# Editing a minibinder against a dinitrogenase iron-molybdenum cofactor biosynthesis domain-containing protein

Target sequence (possibly one domain of the protein): MAKKIIIPVENQNGLEAKLAGHFGRAPYFAVIEMEENGELVSLKTVANFDEHFGGRGHAHDNILSEKPDIIIVYGMGPRGLASMAEAGVLVLKAQGNTVQEVLAAFRENKLEVIAEGCDHGHHCH

Starting binder: NPPSFWGRVMRRILPNLFRQARKDPSIDERFLRRIARKMKKLVSEEEAKEFEKLFEKLLKKYKKSQ

A model of the two together, with the target as the first chain:
């Protein structure tokens, strides 16, 4: 069965889209389905309504409604990381500048977990 | 049996997670177990059994180093 990967991006350029620097403020998200053999099945791009239309903190809810297995980002804030952990979503550190490059690094097993599951100065529960 | 693509990815990521946990005290056993449960769901039931053996081995080493 295919797995779903979400990557925050700056534009709608598919595999050539540049990754956004921050998950919650990304203008778009690439939603990727990848087969168990690692082949790309589909790629679609969805707008981040919070960024485009001034919504309040709904980017995580909108992305979780896509039911991702994996999110690949340069970074994510501690609230976002807590939300993804609660939803059982694996968050990986991006390597590369474009969706295509990041997926290549993922297929080569080069990506690490973003493992800040709780802020030391806050409750972890 | 040769490992699947998803099995290879998860088996490579798991030791890296424990390496990160040694450097970052905010990553505790509860977090490690939560992430491992997600990783197990991304592989077949057969590979999940081997993944669990690896997880427990790494966890024992991690707890000894605490």

All structures and outcomes here come from computational predictions, judged at the binding interface, and none has been measured.

## Binder helix 2 and target Ile70

Q: Does I27L/L42K weaken predicted binding compared with the starting design, our first template?

A: Yes, the mutant is predicted to be weaker. In the template, the best design so far, binder Ile27 sits in a loop against target Ala115, while Leu42 in helix 2 meets target Lys3, Asp69 and Ile70. The mutant cannot be placed reliably. A new positive charge near target Lys3 may be unwelcome, but either edit could be responsible.

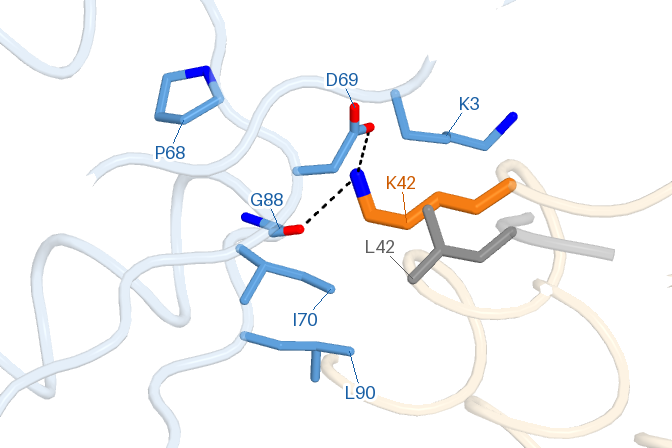
Binder edit L42K, with the old side chain gray, the new one orange, and target residues including Lys3, Asp69 and Ile70 blue. The close-ups each come from a single predicted structure, whose polar contacts are dashed; a bond that most other predictions lack is treated as absent in the text.

Q: Where does R34S/L42A stand against the template?

A: Behind it in the prediction, with an uncertain pose. Binder Arg34, also in helix 2, has no steady target partner. That makes the shortening of Leu42 the likelier cause, since alanine offers much less surface for packing, though the edits are not tested separately.

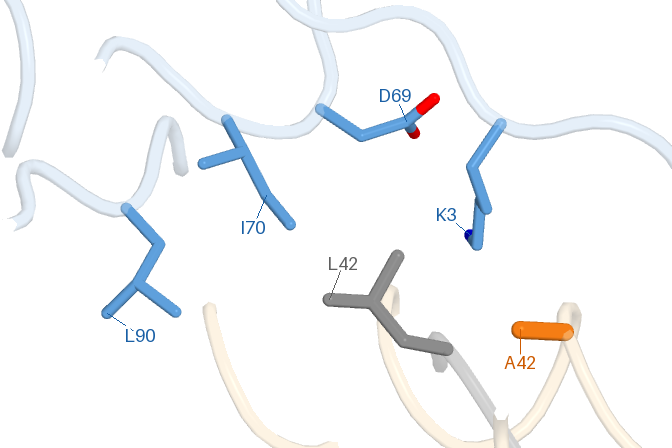
L42A beside target Lys3, Asp69, Ile70 and Leu90.

## Binder helix 1 along the target surface

Q: With W6H, does the binder become less sticky?

A: Yes, it is predicted to be far less sticky. Binder Trp6 lies against target Lys3, Met34, Glu36, Ile70 and Phe106, and hydrogen-bonds to the backbone of target Glu35. With histidine, no dependable pose emerges. Its smaller, more polar ring probably cannot fill the same space.

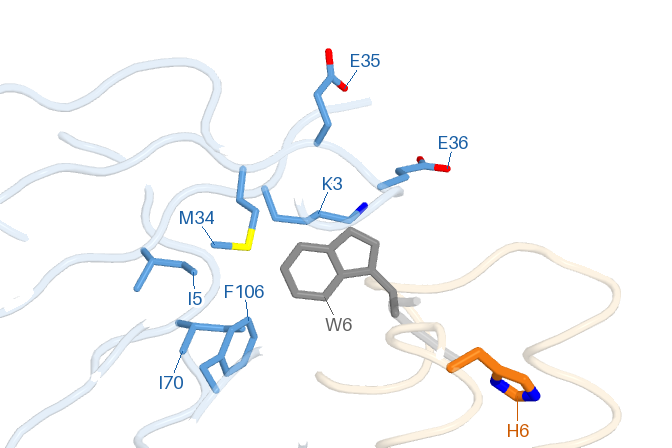
W6H, laid onto the template's pose, among target Met34, Glu35, Ile70 and Phe106.

Q: Does F5H make a weaker binder?

A: Yes, modelled binding weakens and the placement becomes doubtful. Binder Phe5 rests between target Met34, the Asn37–Gly38 loop, and helical Phe106 and Arg107. Histidine keeps a ring, but is presumably too small or polar for this partly greasy patch.

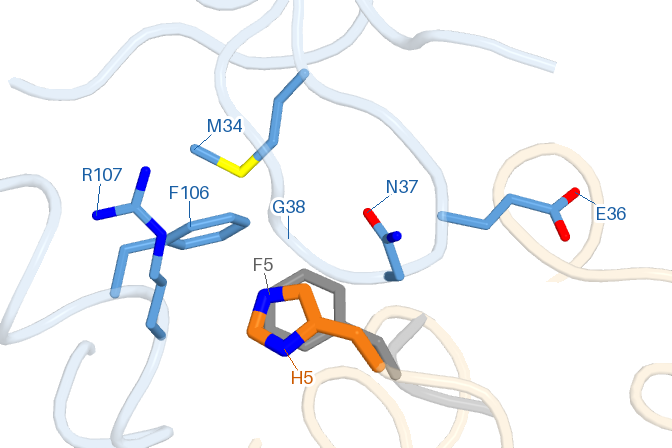
F5H near target Met34, Asn37, Phe106 and Arg107.

Q: How does I13V/R30L compare with the template?

A: It falls behind in computed binding, with no clear pose. Binder Ile13 contacts Leu92 on a target strand, whereas Arg30 in helix 2 has no lasting contact. Valine, one carbon smaller, may reach the strand less well, but R30L could also contribute.

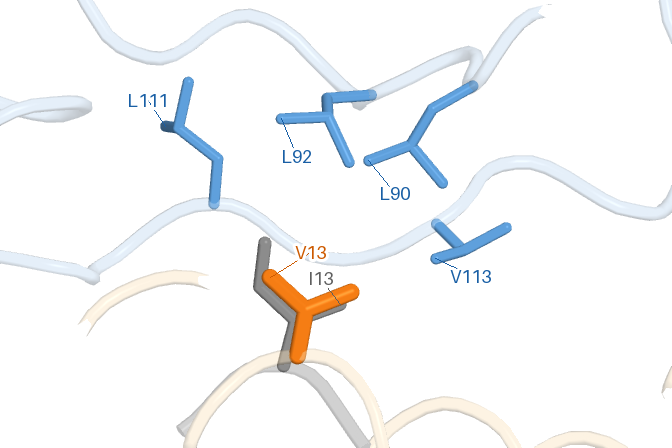
I13V with target Leu90, Leu92, Leu111 and Val113.

Q: Is the L17M/R30H mutant less sticky?

A: No, it is predicted to be about equally sticky, and the template stays. Binder Leu17 leans on target Val113, a contact methionine does not maintain, and position 30 stays unengaged. The leucine contact appears dispensable in this setting.

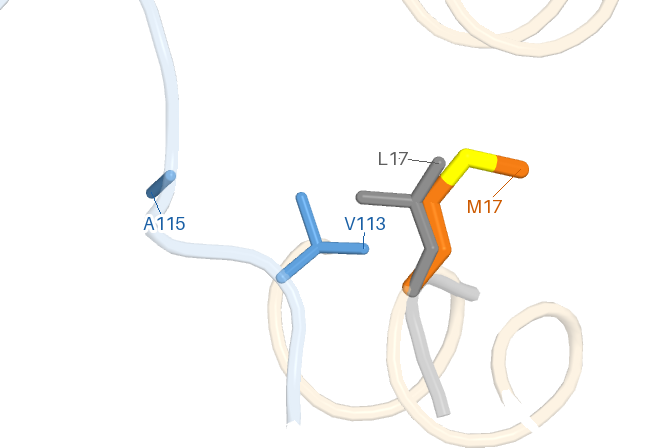
L17M beside target Val113 and Ala115.

Q: Does F5P weaken binding?

A: Yes, binding is expected to be weaker, and the pose is unresolved. Proline lacks the ring surface that binder Phe5 presents to target Met34 and Phe106. It also constrains the backbone, but lost packing would explain both this result and the histidine one.

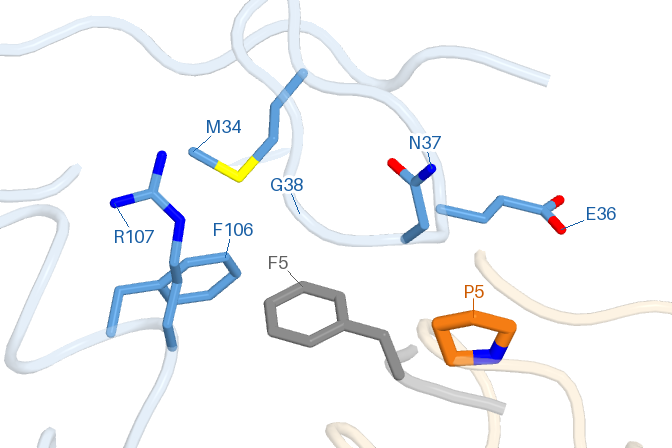
F5P near target Met34, Gly38 and Phe106.

Q: Where does W6D/K41W land relative to the template?

A: Far behind in the prediction, without a trustworthy placement. Aspartate replaces binder Trp6 with a small charged group where target Met34, Ile70 and Phe106 offer nonpolar surface. Binder Lys41, in helix 2, only grazes target Lys3. Given W6H, losing Trp6 is the main suspect, although the share of K41W is unknown.

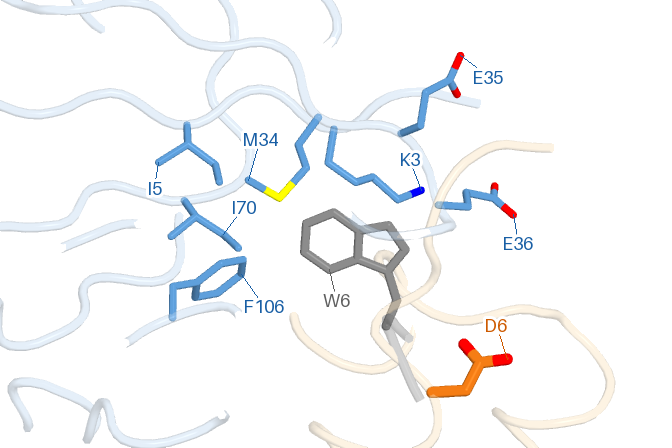
W6D, laid onto the template's pose, with target Lys3, Met34, Ile70 and Phe106.

## The binder's loop and nearby helix positions

Q: Does S26R leave the binder less sticky?

A: No, modelled stickiness is about equal, and the edit is not kept. Serine and arginine at this binder loop position both just brush target Cys118, so the longer, charged side chain seems to find nothing new to hold.

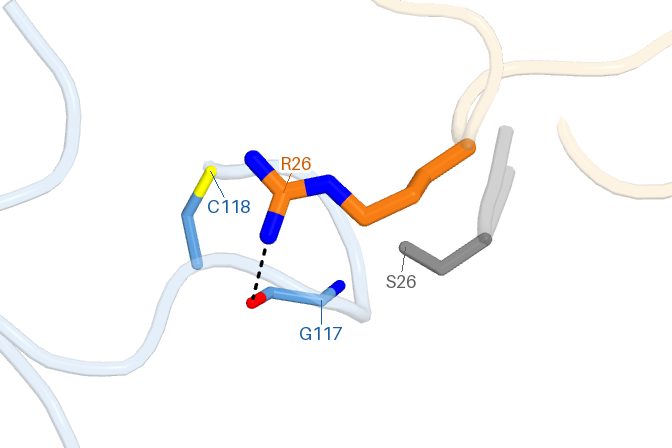
S26R beside target Gly117 and Cys118.

Q: Is Q20Y/R34H a weaker binder?

A: Yes, it is computed to be weaker. Binder Gln20, late in helix 1, hydrogen-bonds to the backbone of target Val113, while binder Arg34 lacks a steady partner. Bulky tyrosine may be unable to reproduce that bond, but paired edits and an uncertain pose leave the cause open.

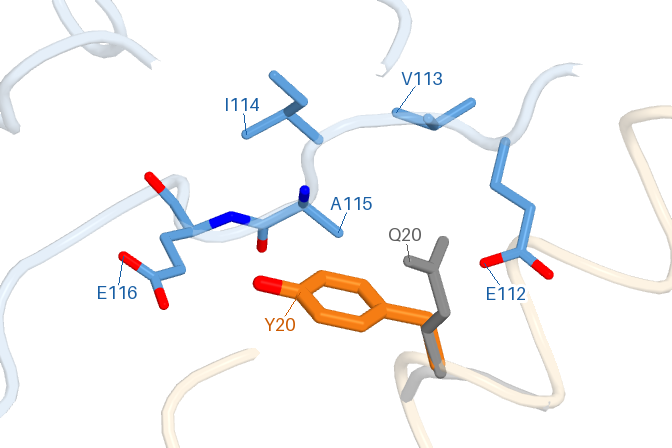
Q20Y, laid onto the template's pose, along target Glu112 through Glu116.

Q: Where does V9R/D24N stand against the template?

A: Far ahead in predicted binding, and it becomes the template. In helix 1, binder Arg9 keeps valine's contact with target Phe106, reaches target Asn109, and hydrogen-bonds to the backbone of target Arg107. In the loop, binder Asp24 holds a negative charge close to target Glu116, whereas neutral Asn24 settles against it. Binder Arg8 and Arg12 also gain backbone-involving hydrogen bonds with target Asn109, and binder Ile13 picks up target Val113. Added bonding and relieved repulsion could both help, and this mutant cannot separate them.

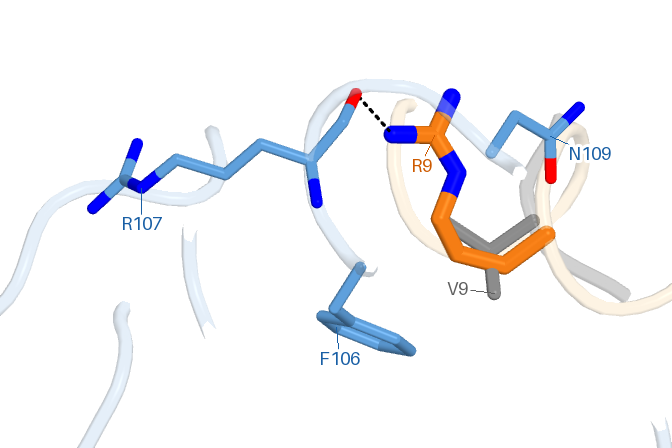
V9R with target Phe106, Arg107 and Asn109.

## Around target Phe106, Asn109 and Val113

Q: With W6M, does this new template become less sticky?

A: Yes, far less sticky in the prediction. Binder Met6 still reaches target Lys3 and Phe106, but loses target Met34, Glu36 and Ile70, along with the bond to Glu35. A flexible hydrophobic chain apparently cannot replace tryptophan's broad ring and NH donor.

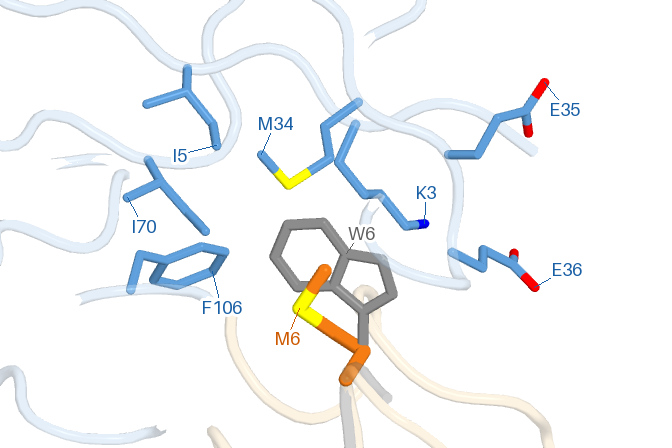
W6M among target Lys3, Met34, Glu35, Ile70 and Phe106.

Q: Does L17F weaken the binder?

A: Yes, it is modelled as weaker. Binder Phe17 keeps target Val113 and adds Ala115. However, binder Arg8 and Arg12 lose their hydrogen bonds with target Asn109, and binder Ile13 loses target Val113. The larger ring may nudge the helix, trading a local gain for a poorer overall fit.

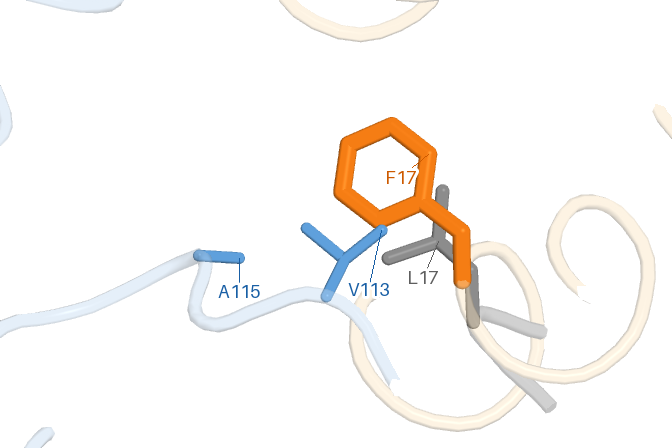
L17F beside target Val113 and Ala115.

Q: How does R8M stand relative to the template?

A: Roughly level in computed binding, so Arg8 stays. Binder Met8 only skims target Asn109. The hydrogen bonds from binder positions 8 and 12 to that residue disappear, as does a contact the template makes between binder Arg34 and target Ala85. These interactions seem to carry little weight.

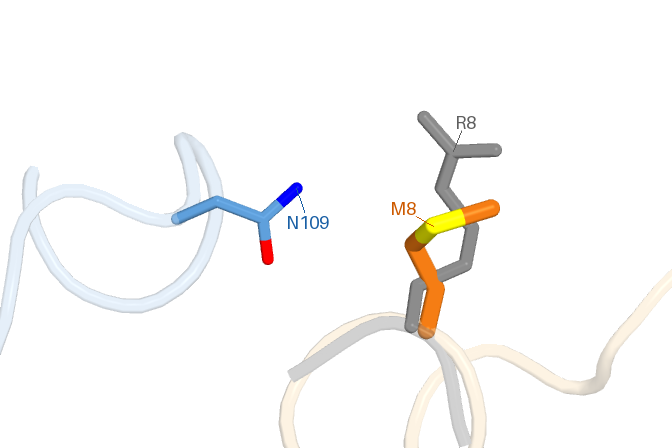
R8M next to target Asn109.

Q: Does I35V make the binder less sticky?

A: No, it is expected to be about as sticky, and the template is unchanged. Both side chains at this helix 2 position make only glancing contact with target Leu90, so trimming a carbon probably removes little.

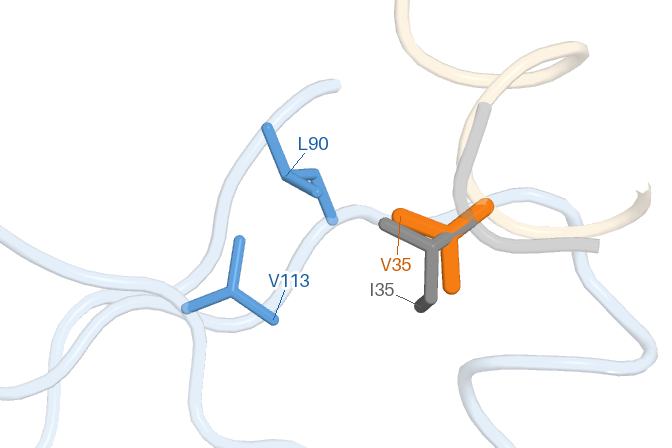
I35V near target Leu90 and Val113.

Q: Does W6F/R9V give a weaker binder?

A: Yes, predicted binding is weaker. Binder Phe6 keeps tryptophan's packing partners but cannot donate the hydrogen bond to target Glu35. Binder Val9 retains target Phe106 while giving up Arg107 and Asn109. The contacts that binder residues 8, 12 and 13 gained with V9R/D24N also vanish. A new bond between the backbones of binder Phe5 and target Glu36 apparently does not compensate. Either edit, or both, could explain the drop.

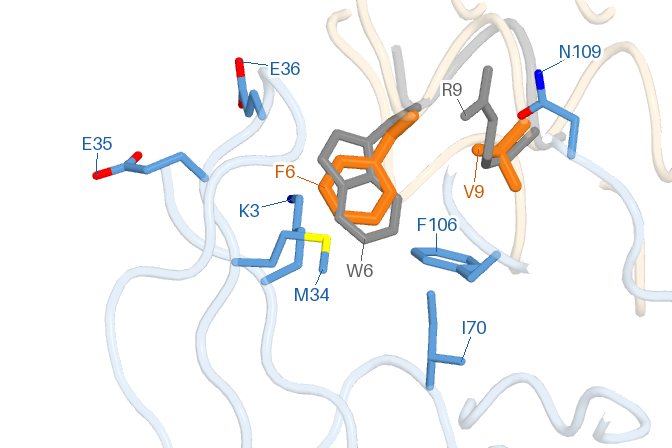
W6F/R9V with target Met34, Glu35, Phe106 and Asn109.

Q: Where does R8Q/R12N sit relative to the template?

A: Ahead in the prediction, and both helix 1 edits carry forward. Binder Gln8 merely grazes target Asn109, and binder Asn12 still rests against it, but neither keeps its arginine's hydrogen bond. The contacts do not explain the gain. Less crowding of positive charge around binder Arg9 is one untested possibility.

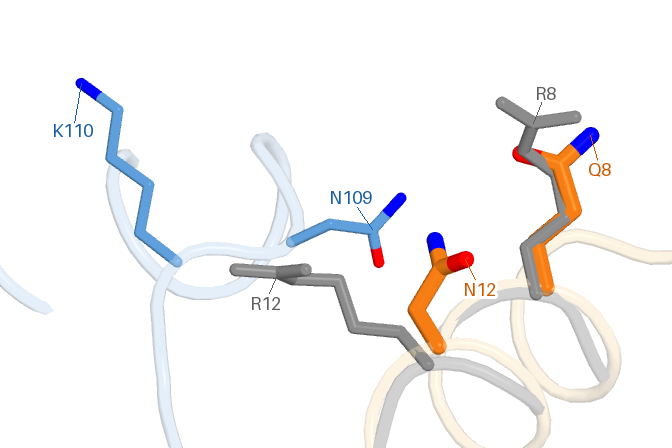
R8Q/R12N beside target Asn109 and Lys110.

Q: With F5L, is the binder less sticky?

A: Yes, it is computed to be far less sticky, with no reliable pose. Leucine is hydrophobic, yet it fails to stand in for binder Phe5 against target Met34 and Phe106. Together with histidine and proline, it suggests that the site favors a large, flat, nonpolar ring.

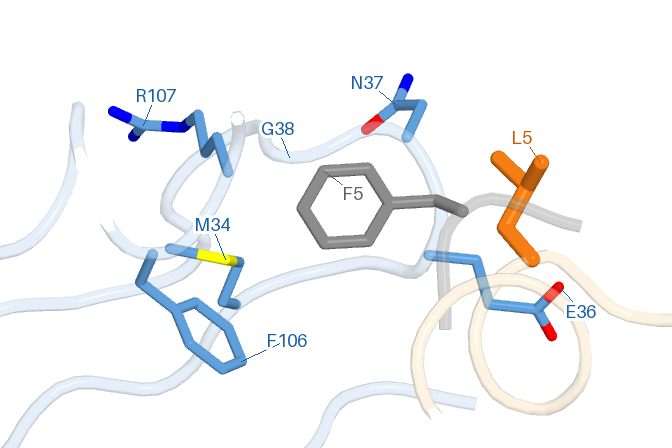
F5L near target Met34, Asn37, Phe106 and Arg107.

## Binder helix 2 and target Ala85 to Leu90

Q: Does K38I make a weaker binder?

A: No, it is predicted to be far stronger, and the edit is kept. In the template, binder Lys38 lies against target Ala85, Gly88 and Val89, hydrogen-bonding to the Val89 backbone. Isoleucine gives up that bond, keeps the packing and adds target Leu90. A branched hydrocarbon probably suits this nonpolar patch better than lysine, whose charge is costly to shield from water.

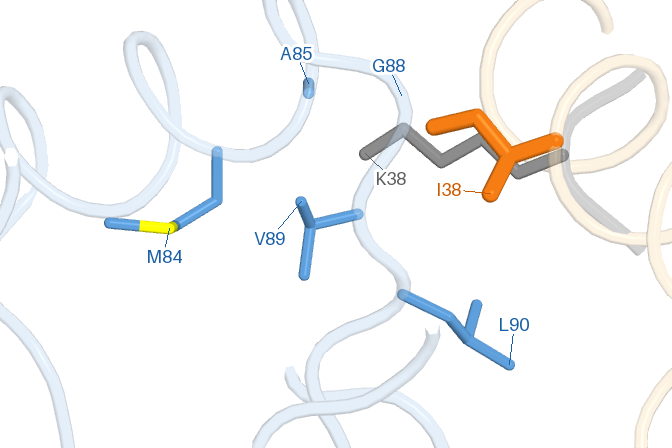
K38I with target Ala85, Gly88, Val89 and Leu90.

## The whole interface

The best design carries R8Q/V9R/R12N/D24N/K38I. It is predicted to bind far better than the start, with a confidently modelled interface.

Final binder: NPPSFWGQRMRNILPNLFRQARKNPSIDERFLRRIARIMKKLVSEEEAKEFEKLFEKLLKKYKKSQ

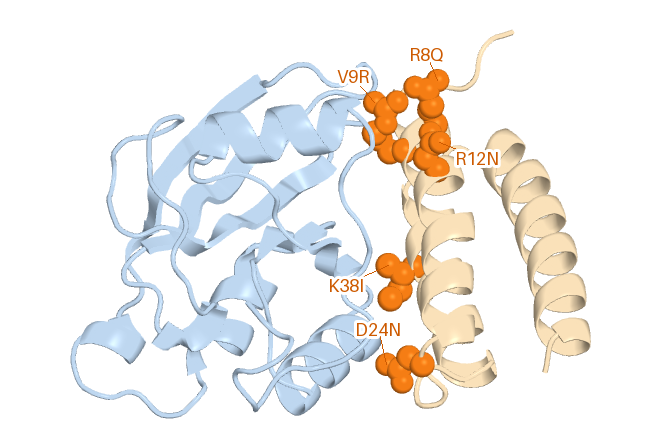
The final complex, with the target pale blue, the binder pale orange, and side chains that differ from the start as orange spheres.

The predictions favor two aromatic anchors early in binder helix 1: Phe5 and Trp6, both against target Met34 and Phe106, with tryptophan also bonding to the target's Glu35 backbone. Every mutant replacing either one fares worse.

They also favor hydrophobic side chains around target Leu90. Binder Ile38 has the clearest support. Binder Leu42, and Ile13 on neighboring target Leu92, look worth keeping on the evidence of paired edits, while binder Met10 and Met39 contact the patch but are untested.

At the polar positions, the predictions prefer binder Arg9, reaching target Arg107 and Asn109, together with neutral binder Asn24 beside target Glu116. Neutral amides at binder positions 8 and 12 are favored as a pair, and binder Gln20 and Asn16 supply hydrogen bonds to target Val113 and Glu112, respectively. Binder positions 26 and 35 tolerate the edits tried.

For predicted binding, avoid shrinking the aromatic anchors, putting phenylalanine at binder position 17, or leaving lysine at 38. It is probably also best to avoid like charges facing target Lys3 or Glu116.